Shaping a nanobody against a mechanosensitive channel protein

The target is a mechanosensitive ion channel family protein from Planctomycetota, possibly a single domain of it: MKQEEIINLVQQKLDMHQPKDYRLDVEPRSVRQEQDWWFVGVKPSTAGIRRYSYYDVMAQVSREIEDQCGVNITLVPPPSGVRRKD

The starting binder is a 123-residue nanobody: QVQLQESGGGLVQAGGSLRLSCTTSGLDLNRSILSWFRQAPGEEREFVGAIIWRPDIEDYADSVKGRFTISRDNAKNTFYLQMNSLKTEDTAVYYCAAIPMSPRGGGEEYDYWGQGTQVTVSS

Predicted starting complex, target first:
Amino acid sequence: MKQEEIINLVQQKLDMHQPKDYRLDVEPRSVRQEQDWWFVGVKPSTAGIRRYSYYDVMAQVSREIEDQCGVNITLVPPPSGVRRKD
Amino acid sequence: QVQLQESGGGLVQAGGSLRLSCTTSGLDLNRSILSWFRQAPGEEREFVGAIIWRPDIEDYADSVKGRFTISRDNAKNTFYLQMNSLKTEDTAVYYCAAIPMSPRGGGEEYDYWGQGTQVTVSS
């Protein structure tokens, strides 16, 4: 699948599970493929939403896409800001 | 069947450290959101922290950030909560939880929970 097709698929599935008071949208710049696995960043439309509040939606969409489409995928939140050390 | 079991709770003095373990079966730790929650008497269960499969993304409640760290050992099917600089406010029953992010990584339900382990921090 092309990257644009992944973005559209994820957004379509997100739209079936949207929270009541805000939206979850794909971050197109965050999409990457690592071997046979897709990673897709998801961002809430409103500031101040705790990421754990929508982790179940991310997990459900990831599971549905793998189950229904056979695509290896993990939805991820924006980076938390943990710095690497050497 | 997916199962989670906490261990390592106990009594510790303020300023001390404690490591909780969550032993799992039927779960792929690489394909799950691995999290810890806690519940003090008379309060609602609150989020402590989580880690997510690749990239390893860590998310912690502000009250524990810098003091608590989550890690995993895939070979032992176990993930951990390392608690440092403990405060009396950290006294609670601690629960591990997991959300599989792949049907190939575990069962078909959304949330799995342990039974809880008591942590008591004395002054």

The site has two parts. A helical stretch of the target, from Arg51 to Asp67, displays Tyr52, Tyr55 and Ala59 among charged side chains. Beside it, strands present Trp37, Phe39, Thr74 and Val76. Of the nanobody's three binding loops, CDR3 lies mainly along the helix, while CDR1 and CDR2 reach both parts.

All structures and binding outcomes here are computed predictions, and none is measured. Numbering is sequential along each chain and follows no antibody scheme. Each mutant is made from and compared with the working design, the best so far, and every swap is in the binder.

We begin with glutamate 109 to glycine, whose predicted interface is far better than that of the starting design. The CDR3 glutamate has no lasting contact, and the glycine only grazes target Arg63. Elsewhere, however, the backbone of binder Gly107 gains a hydrogen bond to that arginine, and binder Phe47 and Ala50 settle against target Arg51 and Tyr55, although contacts with target Tyr52 and Pro77 are lost. Removing the side chain probably lets the loop sit closer to the helix. This becomes the working design.

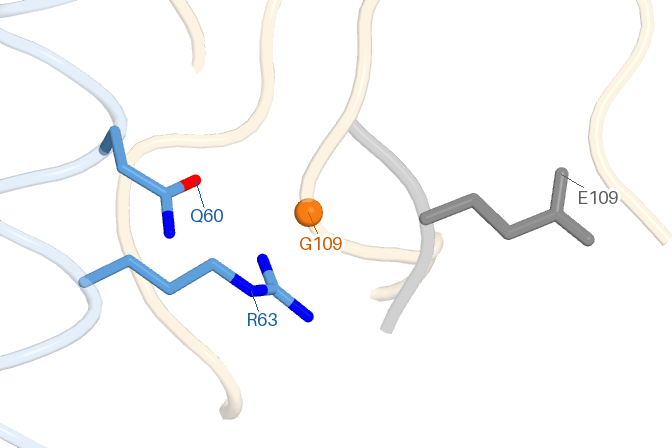
Glutamate 109 to glycine beside target Gln60 and Arg63, with the old side chain gray, the new residue orange and the target blue. Each close-up shows one of several predicted models, with close polar atoms joined by dashes; the text counts only contacts that most of the models share.

Introducing aspartate 59 to glycine greatly decreases predicted affinity. The CDR2 aspartate forms a salt bridge with target Arg51 and a hydrogen bond to target Tyr55. Glycine has no side chain to do either, which may be why the mutant cannot be placed reliably on the target.

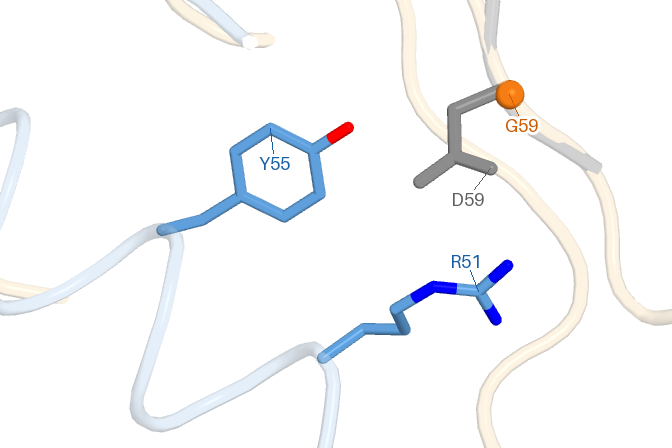
Aspartate 59 to glycine, overlaid on the earlier pose, with target Arg51 and Tyr55.

Isoleucine 33 to phenylalanine and proline 55 to aspartate, placed together in the working design, shift modelled binding very unfavorably. Binder Ile33 rests on target Tyr55, and binder Pro55 on target Phe39 and Val76. The mutant has no dependable pose. A bulky ring could crowd the first spot and a charge could suit the second poorly, but we cannot separate them.

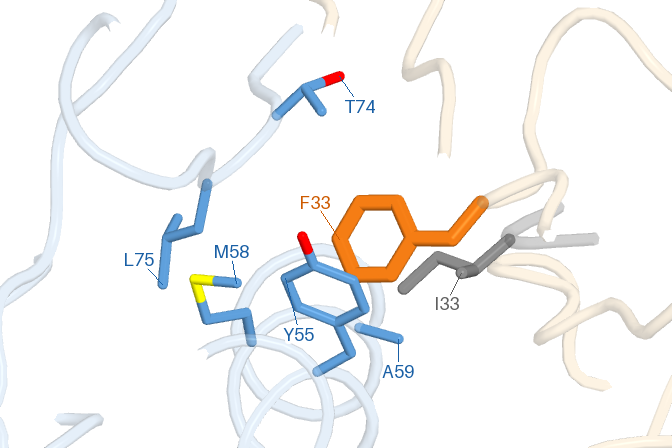
Isoleucine 33 to phenylalanine near target Tyr55, Met58 and Ala59.

Our calculations indicate that proline 55 to isoleucine with proline 103 to arginine disfavors complex formation. Position 55 keeps target Phe39 but loses Val76, and position 103 keeps target Glu66 but loses Arg63 and Asp67. Binder Ser102 also loses its hydrogen bond to target Glu66. Proline restricts the backbone, so either swap may loosen a useful loop shape.

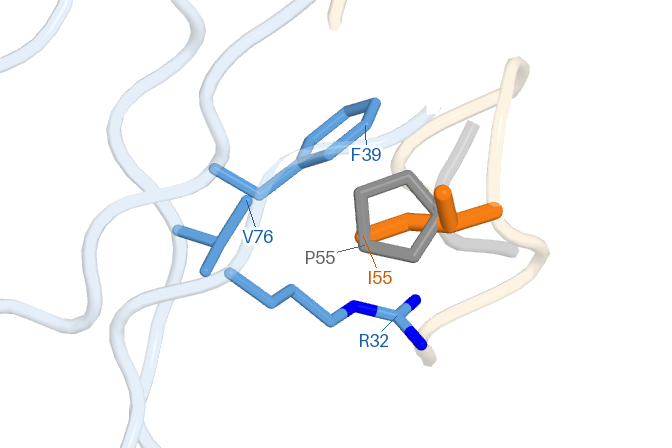
Proline 55 to isoleucine with target Arg32, Phe39 and Val76.

For serine 102 to glycine with glycine 107 to serine, the computed interface is far worse than the working design's. Both original residues hydrogen-bond to target Arg63 through their backbones, and the serine also bonds to target Glu66. Their replacements make only glancing contacts, which suggests that these polar links help hold CDR3 on the helix.

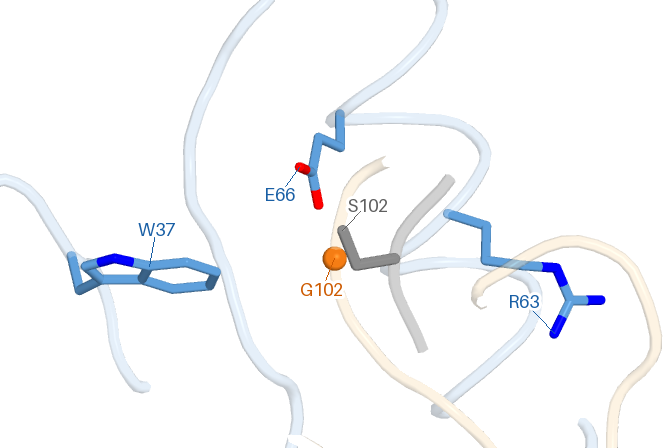
Serine 102 to glycine with target Trp37, Arg63 and Glu66.

Introducing alanine 50 to leucine and arginine 54 to isoleucine sharply lowers expected affinity. The alanine lies against target Tyr55, while the arginine pairs with target Glu34 and leans on Phe39. No trustworthy complex emerges, so crowding at the tyrosine and loss of the charge pair both remain possible causes.

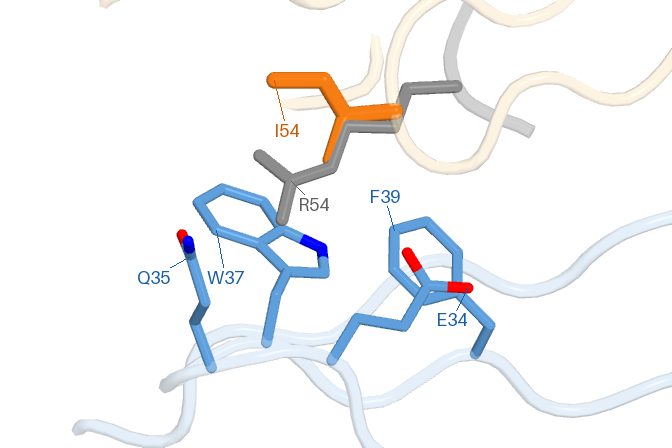
Arginine 54 to isoleucine near target Glu34, Trp37 and Phe39.

Arginine 54 to phenylalanine, on its own, shifts predicted binding unfavorably. The ring still meets target Phe39 but cannot form the salt bridge to target Glu34. Arginine offers both a long packing surface and a charged tip, and an aromatic ring apparently replaces only part of that.

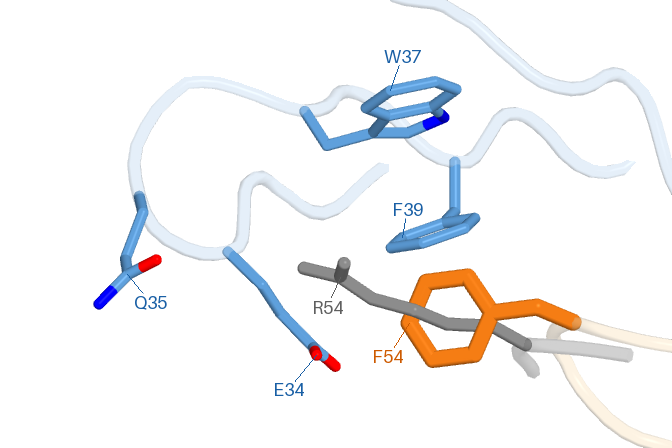
Arginine 54 to phenylalanine near target Glu34, Trp37 and Phe39.

By calculation, isoleucine 99 to leucine with glycine 107 to aspartate strongly disfavors the complex. Leucine retains target Tyr55 and Ala59 and adds Asp56. The new aspartate, however, loses the backbone bond to target Arg63, and binder Pro55 lifts off the strands. The contacts cast more suspicion on position 107, though neither swap is tested alone.

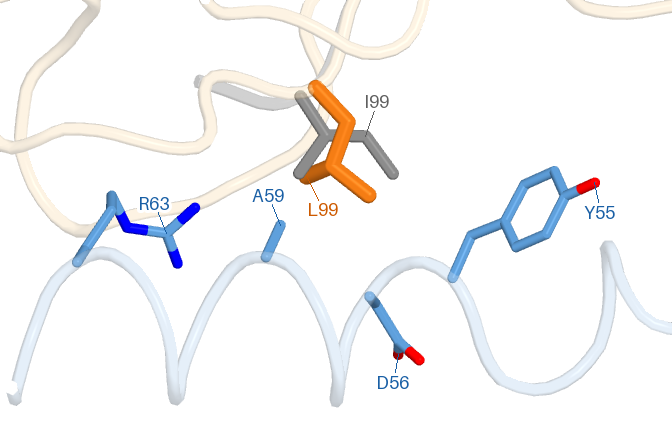
Isoleucine 99 to leucine with target Tyr55, Asp56, Ala59 and Arg63.

Combining isoleucine 33 to leucine, isoleucine 52 to methionine and aspartate 111 to threonine gives a much worse predicted interface. The original residues contact target Tyr55, Val76 and Tyr52, respectively, the aspartate with a hydrogen bond. The mutant's placement is too uncertain to show which change matters.

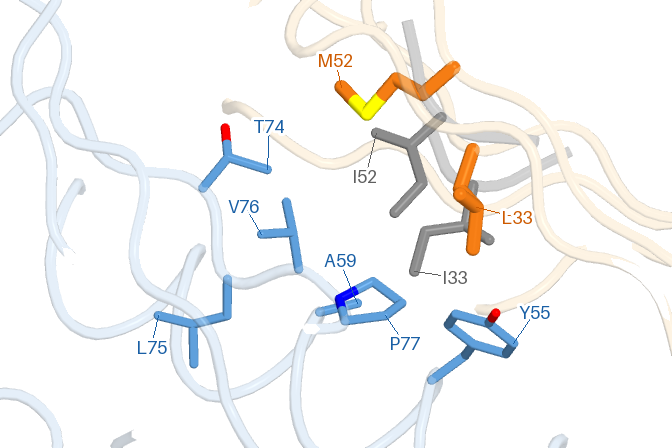
Isoleucine 52 to methionine and isoleucine 33 to leucine near target Tyr55, Val76 and Pro77.

Swapping aspartate 59 to histidine greatly reduces computed affinity. As with glycine, no convincing pose results. Histidine can form hydrogen bonds, but it is larger and offers no negative charge to target Arg51. Together, the two mutants suggest that this position needs a compact acidic group.

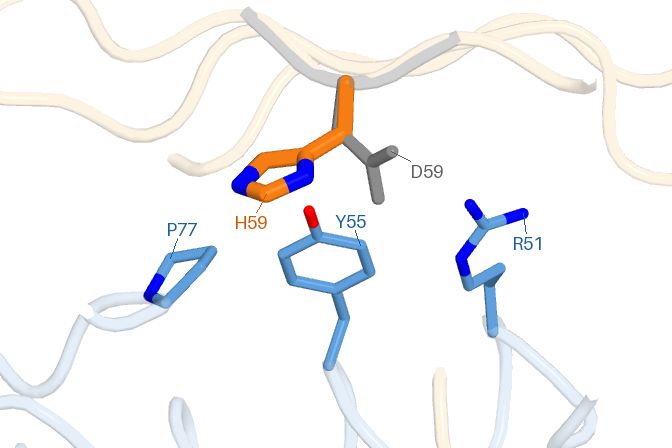
Aspartate 59 to histidine, overlaid on the earlier pose, with target Arg51 and Tyr55.

Arginine 31 to lysine and aspartate 111 to tyrosine together shift predicted binding favorably. The lysine gives up arginine's contact with target Trp37. The tyrosine lies against target Tyr52, hydrogen-bonds to its backbone and also reaches target Asp56. A broad, neutral ring plausibly suits these aromatic and acidic neighbors better than a carboxylate does, although the lysine may contribute too. Both swaps enter the working design.

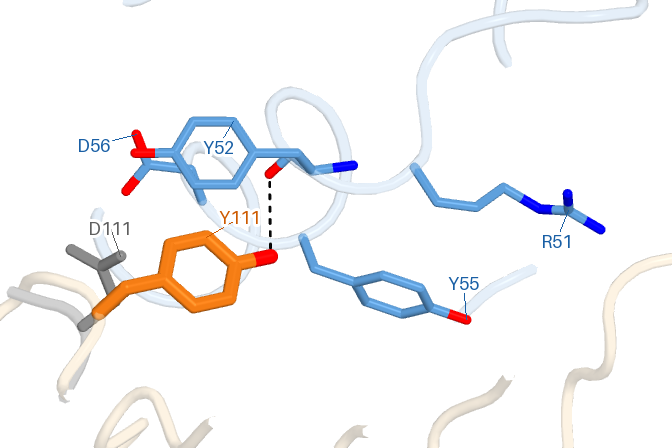
Aspartate 111 to tyrosine with target Arg51, Tyr52, Tyr55 and Asp56.

Our calculations show isoleucine 33 to threonine strongly disfavoring complex formation. Threonine is also branched, but it is shorter and more polar, and it fails to hold target Tyr55. CDR3 loses contacts with target Ala59, Arg63 and Glu66 as well. This one hydrophobic CDR1 contact therefore seems to support the seating of a neighboring loop.

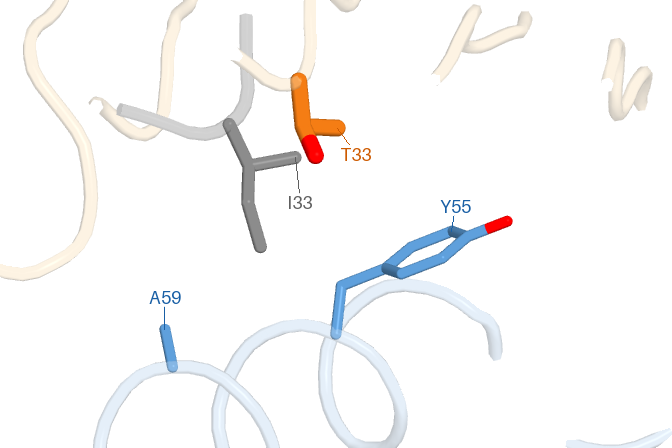
Isoleucine 33 to threonine with target Tyr55 and Ala59.

With tyrosine 111 to glutamine, the modelled interface is worse than that of the working design. Glutamine still touches target Tyr52 but loses both the bond to its backbone and the contact with target Asp56. Because binder Lys31 is unchanged, this mutant shows that the tyrosine itself matters, presumably through its ring and its reach.

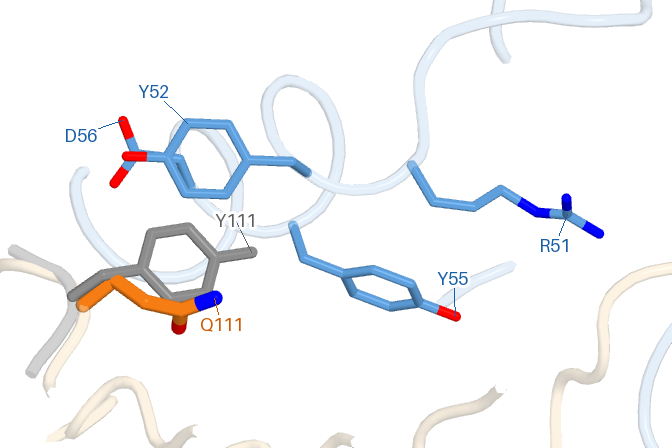
Tyrosine 111 to glutamine with target Arg51, Tyr52, Tyr55 and Asp56.

Introducing glycine 105 to aspartate and glycine 106 to alanine steeply decreases predicted affinity. Before and after, position 105 has no stable contact and position 106 merely brushes target Arg63. Their neighbors change more: binder Ser102 and Gly107 lose their hydrogen bonds to the helix, while binder Pro100 gains one to target Arg63. Glycine permits backbone angles that other residues resist, so the loop has probably changed shape.

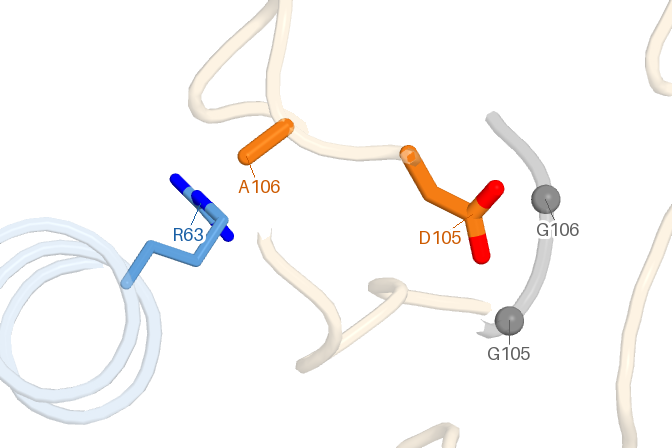
Glycine 105 to aspartate and glycine 106 to alanine near target Arg63, with the old binder overlaid on the new pose.

Glycine 109 to aspartate shifts expected binding very unfavorably. The glycine skims target Asp56, Gln60 and Arg63, whereas the mutant finds no reliable pose. Both acidic residues seen at this position fare much worse than glycine, which could reflect lack of room, repulsion from target Asp56, or both.

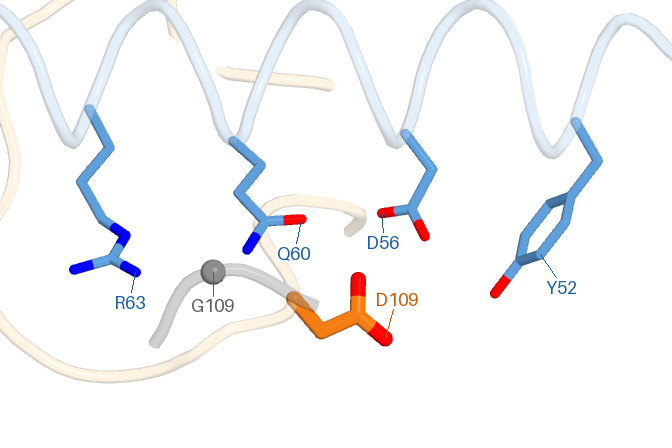
Glycine 109 to aspartate with target Tyr52, Asp56, Gln60 and Arg63.

Arginine 54 to aspartate with proline 55 to isoleucine is calculated to disfavor the complex heavily. In the current working design both original residues lie on target Phe39, and the proline also meets target Val76. The mutant cannot be positioned with confidence. A negative charge near target Glu34 may be unwelcome, but the proline swap could share the blame.

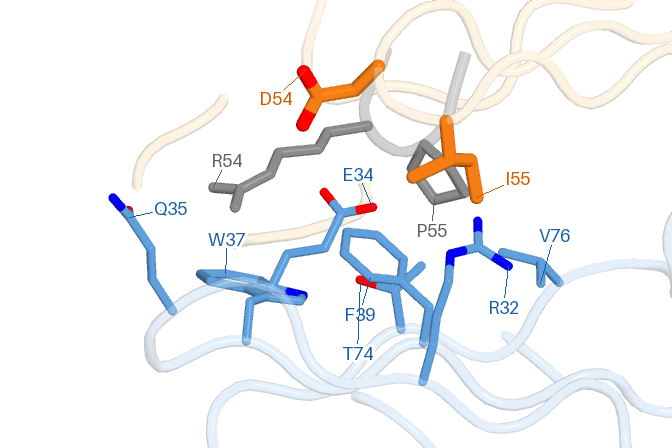
Arginine 54 to aspartate and proline 55 to isoleucine near target Glu34, Phe39 and Val76.

For aspartate 56 to glycine, methionine 101 to threonine and glycine 106 to alanine together, the predicted interface is better than the working design's. Position 101 keeps target Ala59 and trades its contact with target Thr74 for a backbone hydrogen bond to target Ser62. Neither of the other new residues holds a contact. Binder Lys31 now reaches target Trp37 and binder Ile52 gains target Tyr55 and Val76, while binder Pro55 leaves that valine and binder Gly107 loses its bond to target Arg63.

No single swap can take the credit, and all three are carried forward. Notice that alanine 106 is tolerated here, which hints that aspartate 105 is the more harmful member of the earlier pair.

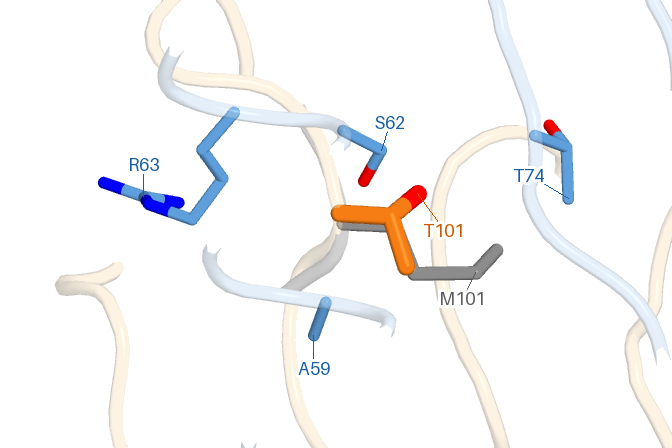
Methionine 101 to threonine with target Ala59, Ser62, Arg63 and Thr74.

Introducing serine 102 to tryptophan greatly decreases modelled affinity. Serine hydrogen-bonds to target Arg63 and Glu66, whereas tryptophan only grazes the arginine. Flanking binder residues Thr101 and Pro103 each lose a contact too. The earlier mutant with glycine here lacks the same bonds, so a small polar side chain seems to be needed, and small size alone may not suffice.

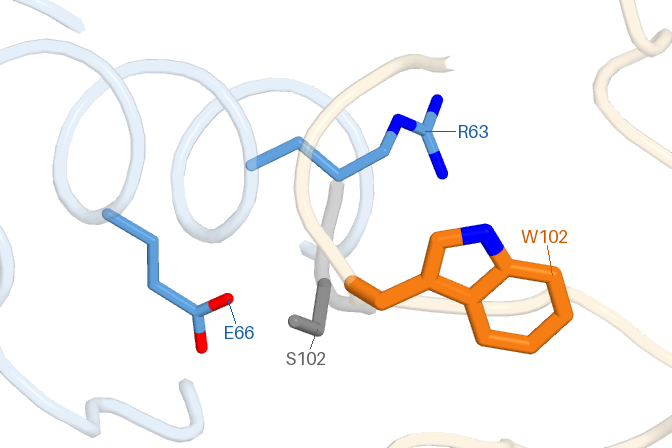
Serine 102 to tryptophan with target Arg63 and Glu66.

Isoleucine 51 to arginine, isoleucine 52 to leucine and threonine 101 to valine together shift predicted binding very unfavorably. Binder Ile51 has no persistent target contact, binder Ile52 spans target Tyr55, Val76 and Pro77, and binder Thr101 meets target Ala59 and Ser62. With no credible pose for the mutant, the contacts cannot identify the cause.

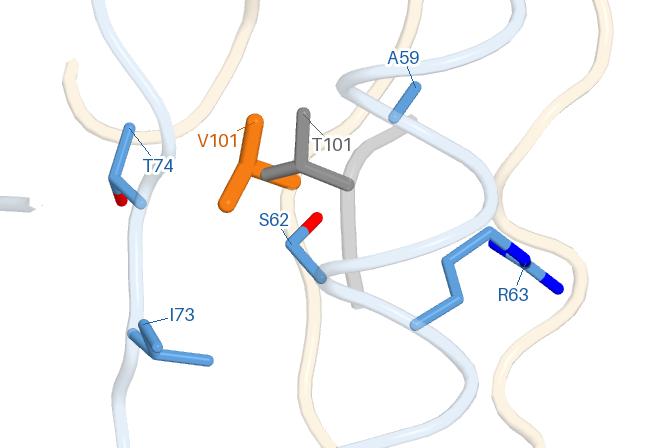
Threonine 101 to valine, overlaid on the earlier pose, near target Ala59, Ser62 and Thr74.

The best design overall carries arginine 31 to lysine, aspartate 56 to glycine, methionine 101 to threonine, glycine 106 to alanine, glutamate 109 to glycine and aspartate 111 to tyrosine. Its predicted binding is far better than that of the starting design.

Its sequence is: QVQLQESGGGLVQAGGSLRLSCTTSGLDLNKSILSWFRQAPGEEREFVGAIIWRPGIEDYADSVKGRFTISRDNAKNTFYLQMNSLKTEDTAVYYCAAIPTSPRGAGEGYYYWGQGTQVTVSS

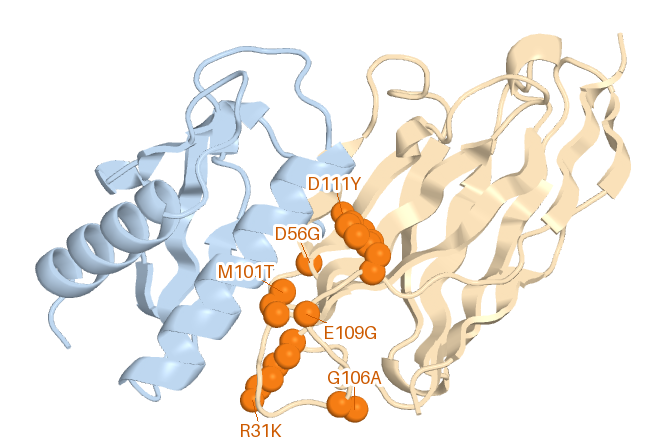
The final complex, with the target pale blue, the binder pale orange and side chains that differ from the start as orange spheres.

The predictions favor a binder that surrounds target Tyr55 with closely fitting nonpolar residues, here Ile33, Phe47, Ala50 and Ile52, and that uses an aspartate at 59 to engage both this tyrosine and target Arg51. Single swaps give strong support to binder Ile33 and Asp59. Target Tyr52 is best served by a tyrosine at binder position 111, joined by framework Phe37 and Trp113. On the strands, binder Arg54 and Pro55 cover target Phe39 and outperform every mutant that replaces them, although the salt bridge to target Glu34 is absent from the final complex.

Along the helix, the predictions favor a compact CDR3, with Ile99 and Thr101 over target Ala59, Ser102 bonding to target Arg63 and Glu66, Pro103 beside it, and glycine at 109 where the loop passes close. They argue against an acid at 109, a short polar residue at 33, bulk at 102 and loss of the carboxylate at 59. New aspartates at 54, 55, 105 and 107 also look best avoided, with less certainty because each is tried only alongside another swap.